# Nanobody mutations against a PIN domain nuclease

The target was a PIN domain nuclease from Alphaproteobacteria: MAYLLDTNAILFGLIMPDKIKPSIRALIRDPANRVCASVASIYEINFKVALGKLWLPVDFDITAHLVQADTELLSINPFHAAAASRLPLINRDPWDRLIAAQALNERLTLISSDKAIQALGVKTLW

The starting nanobody, numbered sequentially along the chain: DVQLQASGGGSVQAGGSLRLSCVASQNGILSYRAGWYRQVPGSQRERVALIHNDRIVYAGSVEGRFTISRDNAKNSIYLQMNNLKPEDSAVYYCRATRGAVYWGQGTQVTVSS

The predicted pose of the binder on its target:
Amino acid sequence: MAYLLDTNAILFGLIMPDKIKPSIRALIRDPANRVCASVASIYEINFKVALGKLWLPVDFDITAHLVQADTELLSINPFHAAAASRLPLINRDPWDRLIAAQALNERLTLISSDKAIQALGVKTLW
Amino acid sequence: DVQLQASGGGSVQAGGSLRLSCVASQNGILSYRAGWYRQVPGSQRERVALIHNDRIVYAGSVEGRFTISRDNAKNSIYLQMNNLKPEDSAVYYCRATRGAVYWGQGTQVTVSS
């Protein structure tokens, strides 16, 4: 099975794993599964830290932790960017829209508890 | 149909060395994200070494002793295992991700004390 983590699922998995249901943690940790994270989430996390809206330990390297957790990092390509503009406007968060577009284009199940992302018509699991 | 073929396993005494090879049946399969996993009976497969683009990661238990490498011209990745210990005994699998997940058949490594 193939999964894409939304930004909150990344943060929970790295610093608050008890916020993720045990069955979902098992899916993320199973080496038979493909587990991905978008570079959009890396940007969003690092930018929120720079703005003081998110606190992480000093010198916390998100990318290194994701690679060490066997999480595949997905680049954003032009088709992802264009497809994000065509999603329903019920969710206007640019990061959520990019991540949802990537999940649809790459046929990934999005790991997300965000109901606003579910409204974008992407397959979700939480 | 993509196939990964792992080879190079065998029996060695502790302190010995082995080199594992994994060959892909199609070009490009090992050139993005590829690595080695191992499994002992009754346990989950654990990642031993990974190449993802230009980044290499090792499990802490093998760092300094094992070296992963890639040769795109031969559609191959390798695992050089030095200073082997009995706890390194396992079935070793190669894995690649490029659109989908591909697994090789395992190759047995047995390290006797």

All structures and outcomes here were computational predictions, untested by experiment.

## Positions in CDR2 and CDR3

The first candidate was N53L in the nanobody's CDR2. The starting design had no reliably modeled placement on the target, so Asn53 had no known partners. On a quick pass, the mutation seemed to hurt predicted binding. The placement stayed uncertain, leaving no contacts to explain why.

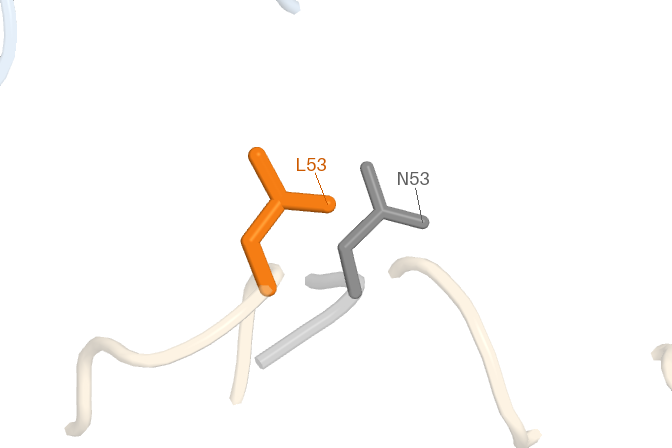
Close-up of N53L, with no target residue near enough to draw; in the close-ups, the old side chain is gray, the new one orange and target residues blue. These views use one predicted model apiece and draw its polar contacts as dashes; only those that persist from model to model count as bonds in the text.

R95Q removed a positive charge from CDR3, where Arg95 likewise had no assignable contacts. As modeled, it probably impaired binding. This complex was also too uncertain to interpret.

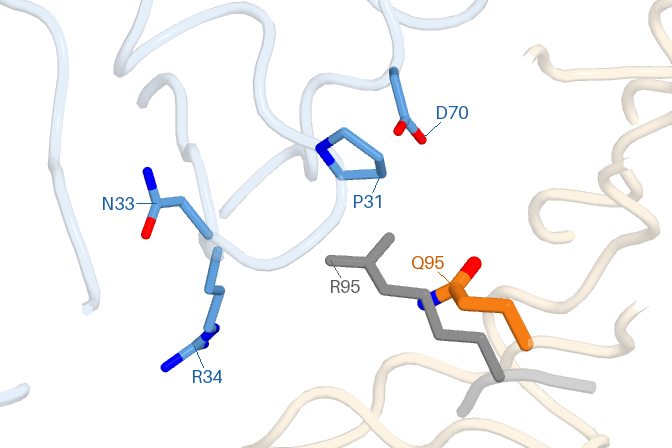
R95Q with target Pro31, Asn33, Arg34 and Asp70.

R55I swapped a CDR2 arginine, its partners unknown, for a branched hydrocarbon. The prediction made this binder inferior to the starting design, again without a dependable binding mode.

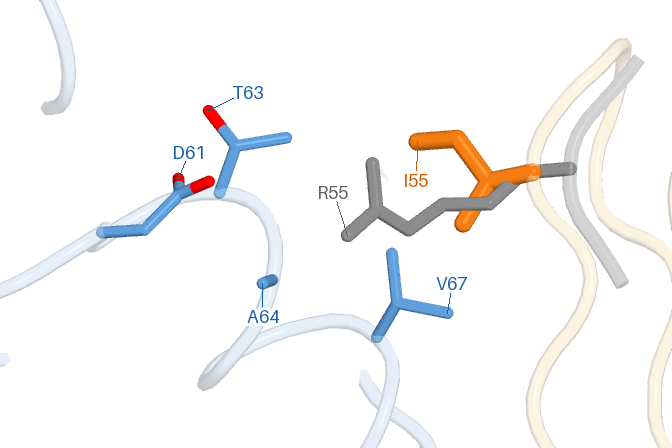
R55I with target Asp61, Thr63, Ala64 and Val67.

R55M tried a more flexible nonpolar side chain in place of the same arginine. It seemed to hurt predicted binding, and the nanobody remained unsettled.

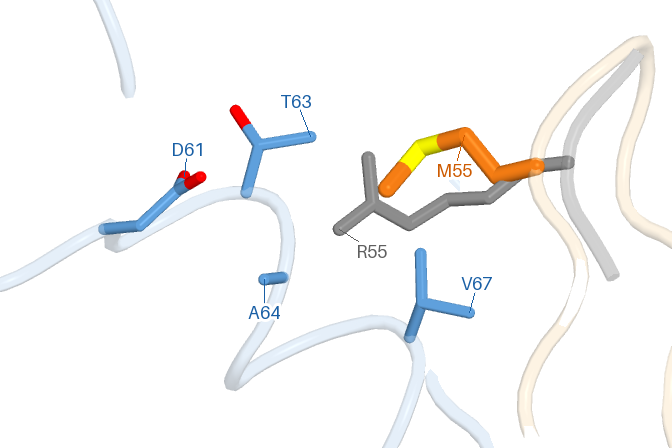
R55M with target Asp61, Thr63, Ala64 and Val67.

R55H put a small, polar aromatic ring there. In the model, it appeared to impair binding. None of these replacements produced a trustworthy complex, so the cause was unclear, and the starting design remained the best so far.

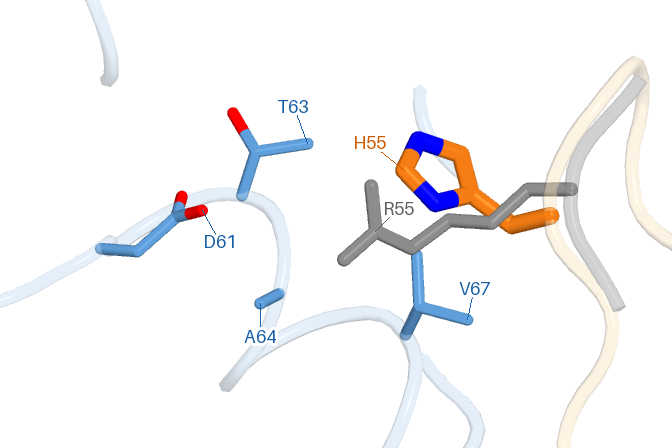
R55H with target Asp61, Thr63, Ala64 and Val67.

## CDR1 position 33

R33F replaced Arg33, whose contacts were also undefined, with a hydrophobic ring. For predicted binding, this candidate was far superior and became the best design so far. The nanobody now had a well-defined position, with Phe33 resting against target Asp70, Thr71 and Glu72, where a loop runs into a strand. Although those residues are polar, their backbone and side-chain carbons probably offered a surface that suited a rigid, flat ring better than a mobile arginine.

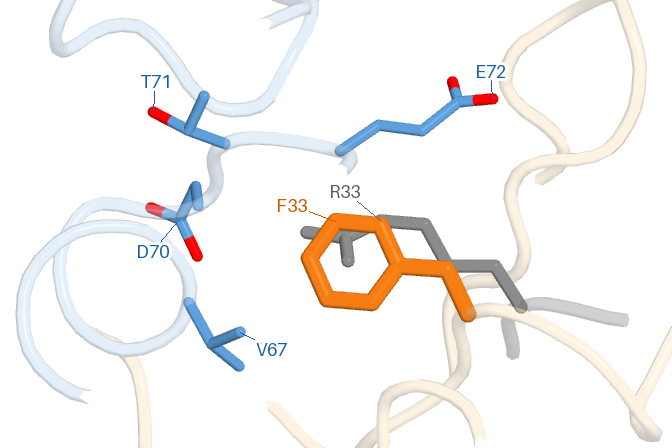
R33F with target Val67, Asp70, Thr71 and Glu72.

F33L exchanged the ring covering that stretch for a smaller aliphatic group. It seemed to hurt predicted binding badly, so Phe33 stayed. The defined binding mode disappeared, suggesting that hydrophobicity alone was insufficient and that the ring's size or shape mattered.

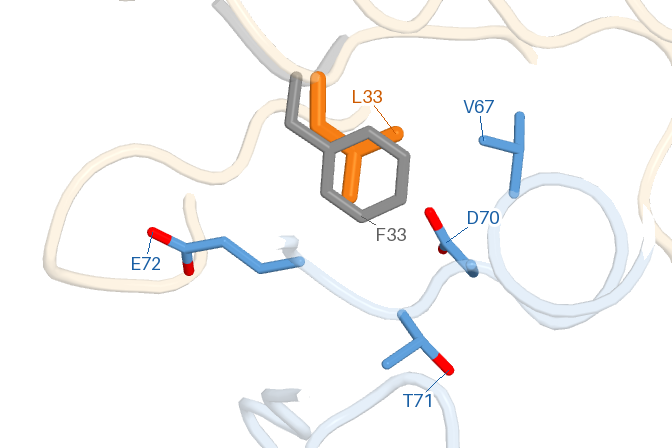
F33L with target Val67, Asp70, Thr71 and Glu72.

## The target's helix and neighboring strands

R55Y was made with Phe33 in place. In that design, Arg55 formed a salt bridge with target Asp61 and lay against Thr63 and Ala64 on the adjoining helix. The modeled mutation appeared to enhance binding and was carried forward. Tyr55 gave up the salt bridge but kept the helix contacts and extended them to Val67, while binder Thr97 gained a hydrogen bond to target Glu72. With the nanobody seated, covering more of the helix was apparently worth more than the charge pair.

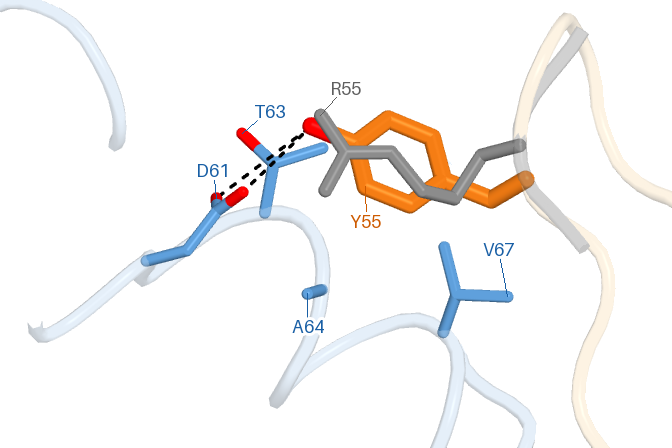
R55Y with target Asp61, Thr63, Ala64 and Val67.

G99D altered a CDR3 glycine whose backbone hydrogen-bonded to target Arg34. The predicted binder was far inferior to the best design so far. Despite its complementary charge, Asp99 only grazed Arg34, and the backbone bond was gone. Binder Arg47 shifted its packing from target Asp70 to Gln68, and binder Tyr37 met Asp70 with a hydrogen bond, while the Tyr55 contact with target Val67 and the Thr97 bond to target Glu72 were lost. The close backbone approach may have depended on glycine's small size or flexibility.

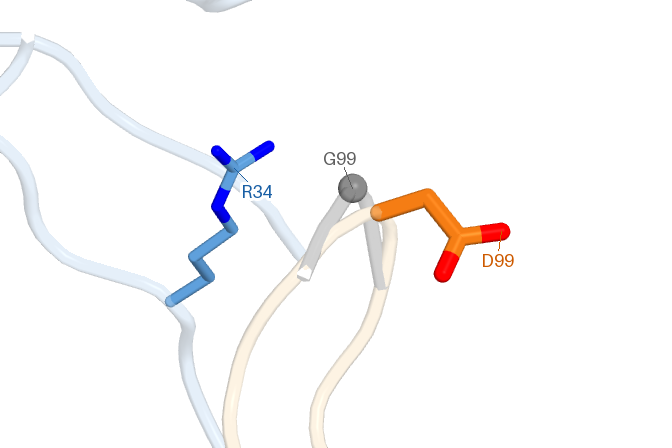
G99D with target Arg34.

V57Y enlarged a CDR2 valine that sat against target Val67 and Gln68. It seemed to hurt predicted binding. Tyr57 kept Gln68 but lost Val67, and the Thr97 bond to target Glu72 broke. Binder Tyr37 reached target Asp70 and binder Arg95 touched target Pro31, evidently without compensating. The ring was probably too large for valine's spot against the helix.

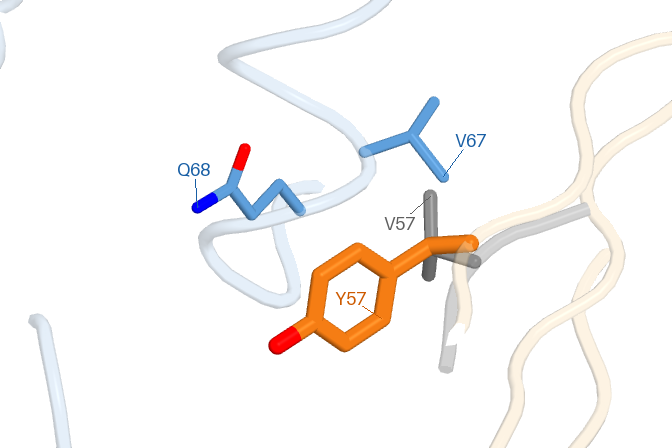
V57Y with target Val67 and Gln68.

Y58R changed the next residue, a tyrosine that only brushed target Gln68. In the model, it appeared to impair binding. Arg58 was just as peripheral, but the Thr97 bond to target Glu72 disappeared again, while binder Tyr37 engaged target Asp70 and binder Val57 reached target Ala64. Direct contacts did not explain the result; Tyr58 may have supported the nanobody's own structure.

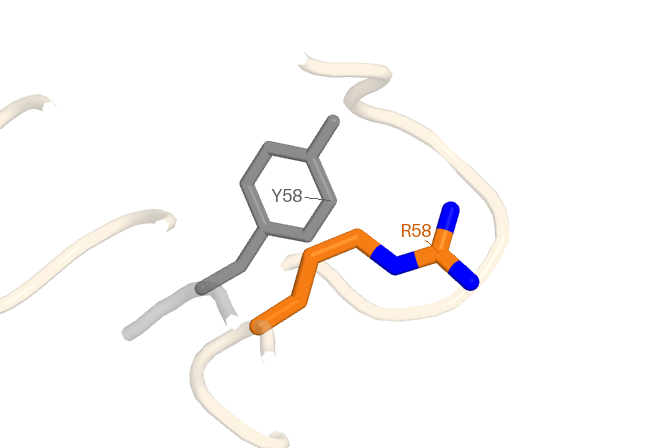
Y58R, with no target residue near enough to draw.

Y32P replaced a CDR1 tyrosine that lay against target Glu72 and hydrogen-bonded both to it and to the backbone of Leu73. This made for a far inferior predicted binder. Pro32 held no lasting contact with the target, although binder Tyr37 and Arg95 picked up target Asp70 and Pro31, respectively. Proline lacks tyrosine's reach and cannot donate hydrogen bonds, which likely cost the grip on this strand. It may also have distorted the loop beside Phe33.

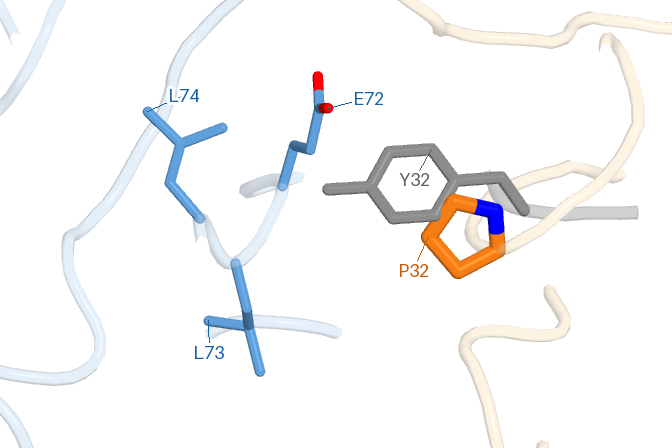
Y32P with target Glu72, Leu73 and Leu74.

Y55H shrank the ring lying along target Thr63, Ala64 and Val67. It seemed neutral for predicted binding, and Tyr55 was retained. His55 touched the same residues, so either ring apparently covered the helix adequately. Histidine had lost to arginine in the starting design, which suggested that its value depended on Phe33 first seating the nanobody.

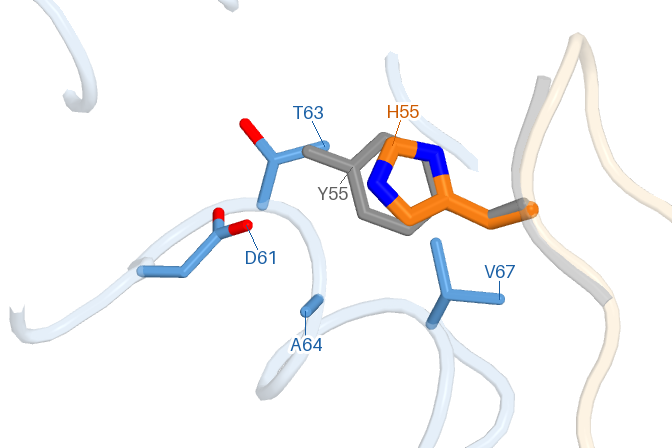
Y55H with target Asp61, Thr63, Ala64 and Val67.

## Around target Leu73 and Arg34

N53L came up again, now alongside Phe33 and Tyr55, where Asn53 made no persistent contact with the target. This time the modeled mutation appeared to enhance binding, giving a new best design so far. Leu53 settled against target Leu73, plausibly burying nonpolar surface on both sides. The same mutation had been unfavorable at the start, perhaps because nothing then held it opposite that leucine.

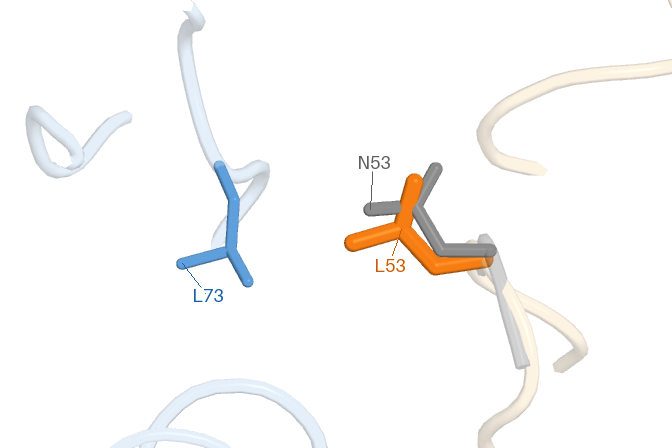
N53L with target Leu73.

H52E changed the adjacent histidine, which nestled against target Val67, Glu72 and Leu73 and hydrogen-bonded to the Leu73 backbone. For predicted binding, it was far inferior to the best design so far. The complex no longer had a reliable arrangement. Glutamate probably sacrificed both the ring's fit and its hydrogen bond, while bringing negative charge close to target Asp70 and Glu72.

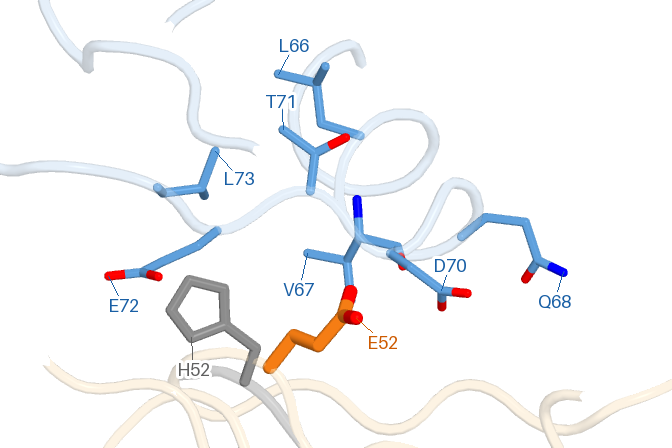
H52E laid onto the earlier design's pose, with target residues including Val67, Asp70, Glu72 and Leu73.

G99W placed a bulky ring system on the glycine whose backbone bonded to target Arg34. It seemed to hurt predicted binding severely. Trp99 hardly met Arg34, and the backbone of binder Arg98 took over the hydrogen bond. The loop had likely shifted to make room for a side chain, and the substitute bond did not make up for it.

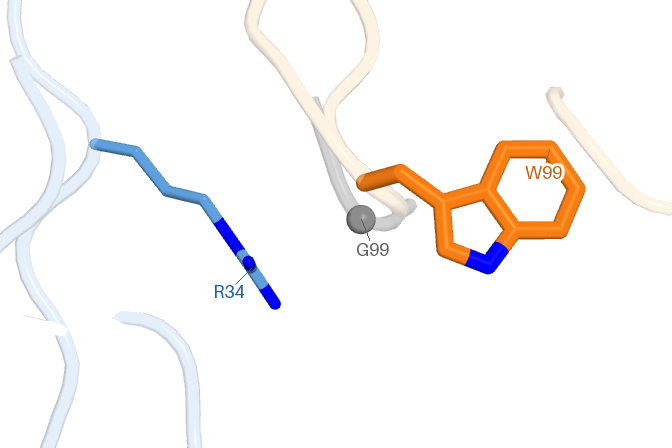
G99W with target Arg34.

L53W enlarged the side chain resting on target Leu73. As modeled, it appeared to impair binding. Trp53 still touched Leu73 and binder Arg47 added packing against target Gln68, but Thr97 lost its bond to target Glu72. The extra bulk may have nudged the nanobody out of its preferred alignment.

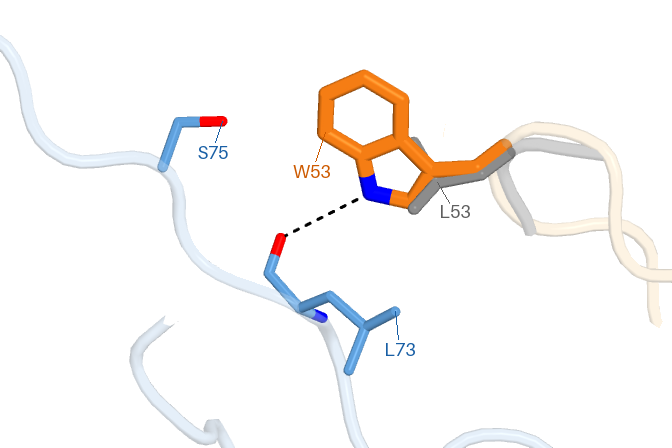
L53W with target Leu73 and Ser75.

V57Y was repeated with Leu53 present and Val57 still against target Val67 and Gln68. The predicted binder was far inferior to the best design so far. Once more, tyrosine kept only Gln68, binder Tyr37 hydrogen-bonded to target Asp70, and the Thr97 bond to target Glu72 broke. Seeing this in both backgrounds strengthened the case for a compact side chain here.

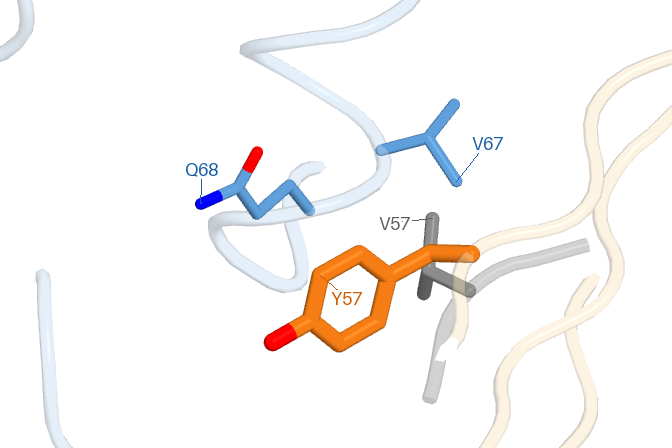
V57Y with target Val67 and Gln68.

G99M tried a flexible, uncharged side chain on the glycine bonded to target Arg34. It seemed to hurt predicted binding greatly. Met99 lost the backbone bond and only skimmed Arg34, and binder Tyr32 lost its hydrogen bond to target Glu72. With acidic, aromatic and flexible replacements all faring badly, the likeliest problem was having a side chain there at all.

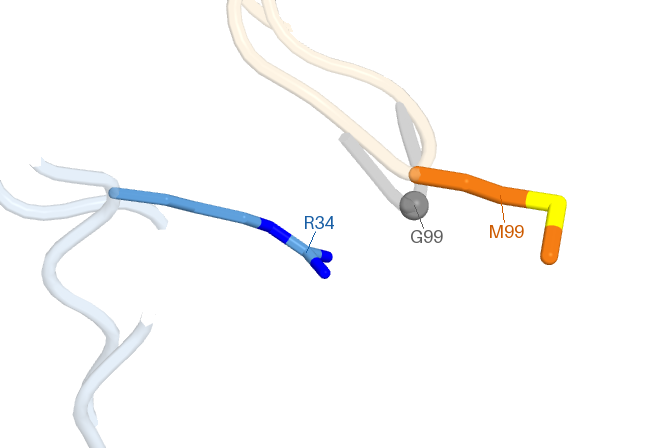
G99M with target Arg34.

## The whole interface

The best design overall carried R33F, N53L and R55Y. It had a confidently modeled interface and far better predicted binding than the start.

Its sequence was: DVQLQASGGGSVQAGGSLRLSCVASQNGILSYFAGWYRQVPGSQRERVALIHLDYIVYAGSVEGRFTISRDNAKNSIYLQMNNLKPEDSAVYYCRATRGAVYWGQGTQVTVSS

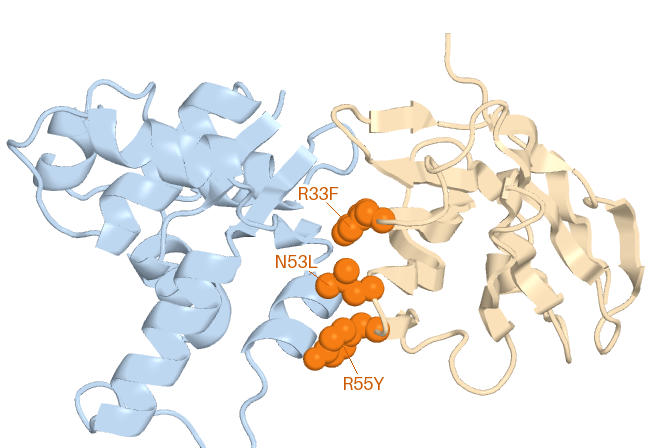
The final complex, with the target in pale blue, the binder in pale orange and side chains that differ from the start as orange spheres.

Above all, the predictions favored aromatic rings around the target's Asp70 to Leu73 stretch. Phe33 seated the nanobody, while Tyr32 and His52 combined packing with hydrogen bonds to the Leu73 backbone. A medium-sized hydrophobic residue, Leu53, suited the side chain of target Leu73.

Along the target's helix, they favored tyrosine or histidine at position 55 and a compact Val57, with binder Leu50 also touching target Val67. In the final model, Tyr55 additionally hydrogen-bonded to target Asp61, and framework Arg47 formed a salt bridge with target Asp70 and a hydrogen bond to the Gln68 backbone.

Beside target Arg34, they favored Gly99 and its backbone hydrogen bond, flanked by binder Thr97 and Val101. Binder Arg95 hydrogen-bonded to the backbone of target Pro31 and Asn33, and binder Tyr37 and Trp103 rested against that proline.

The predictions disfavored losing the rings at binder positions 32, 33, 52 or 58, putting an acid at 52, placing large aromatics at 53 or 57, and replacing Gly99. Extra contacts were not automatically gains: the bond from binder Tyr37 to target Asp70 appeared only in weaker candidates, often as binder Thr97 lost its hold on target Glu72.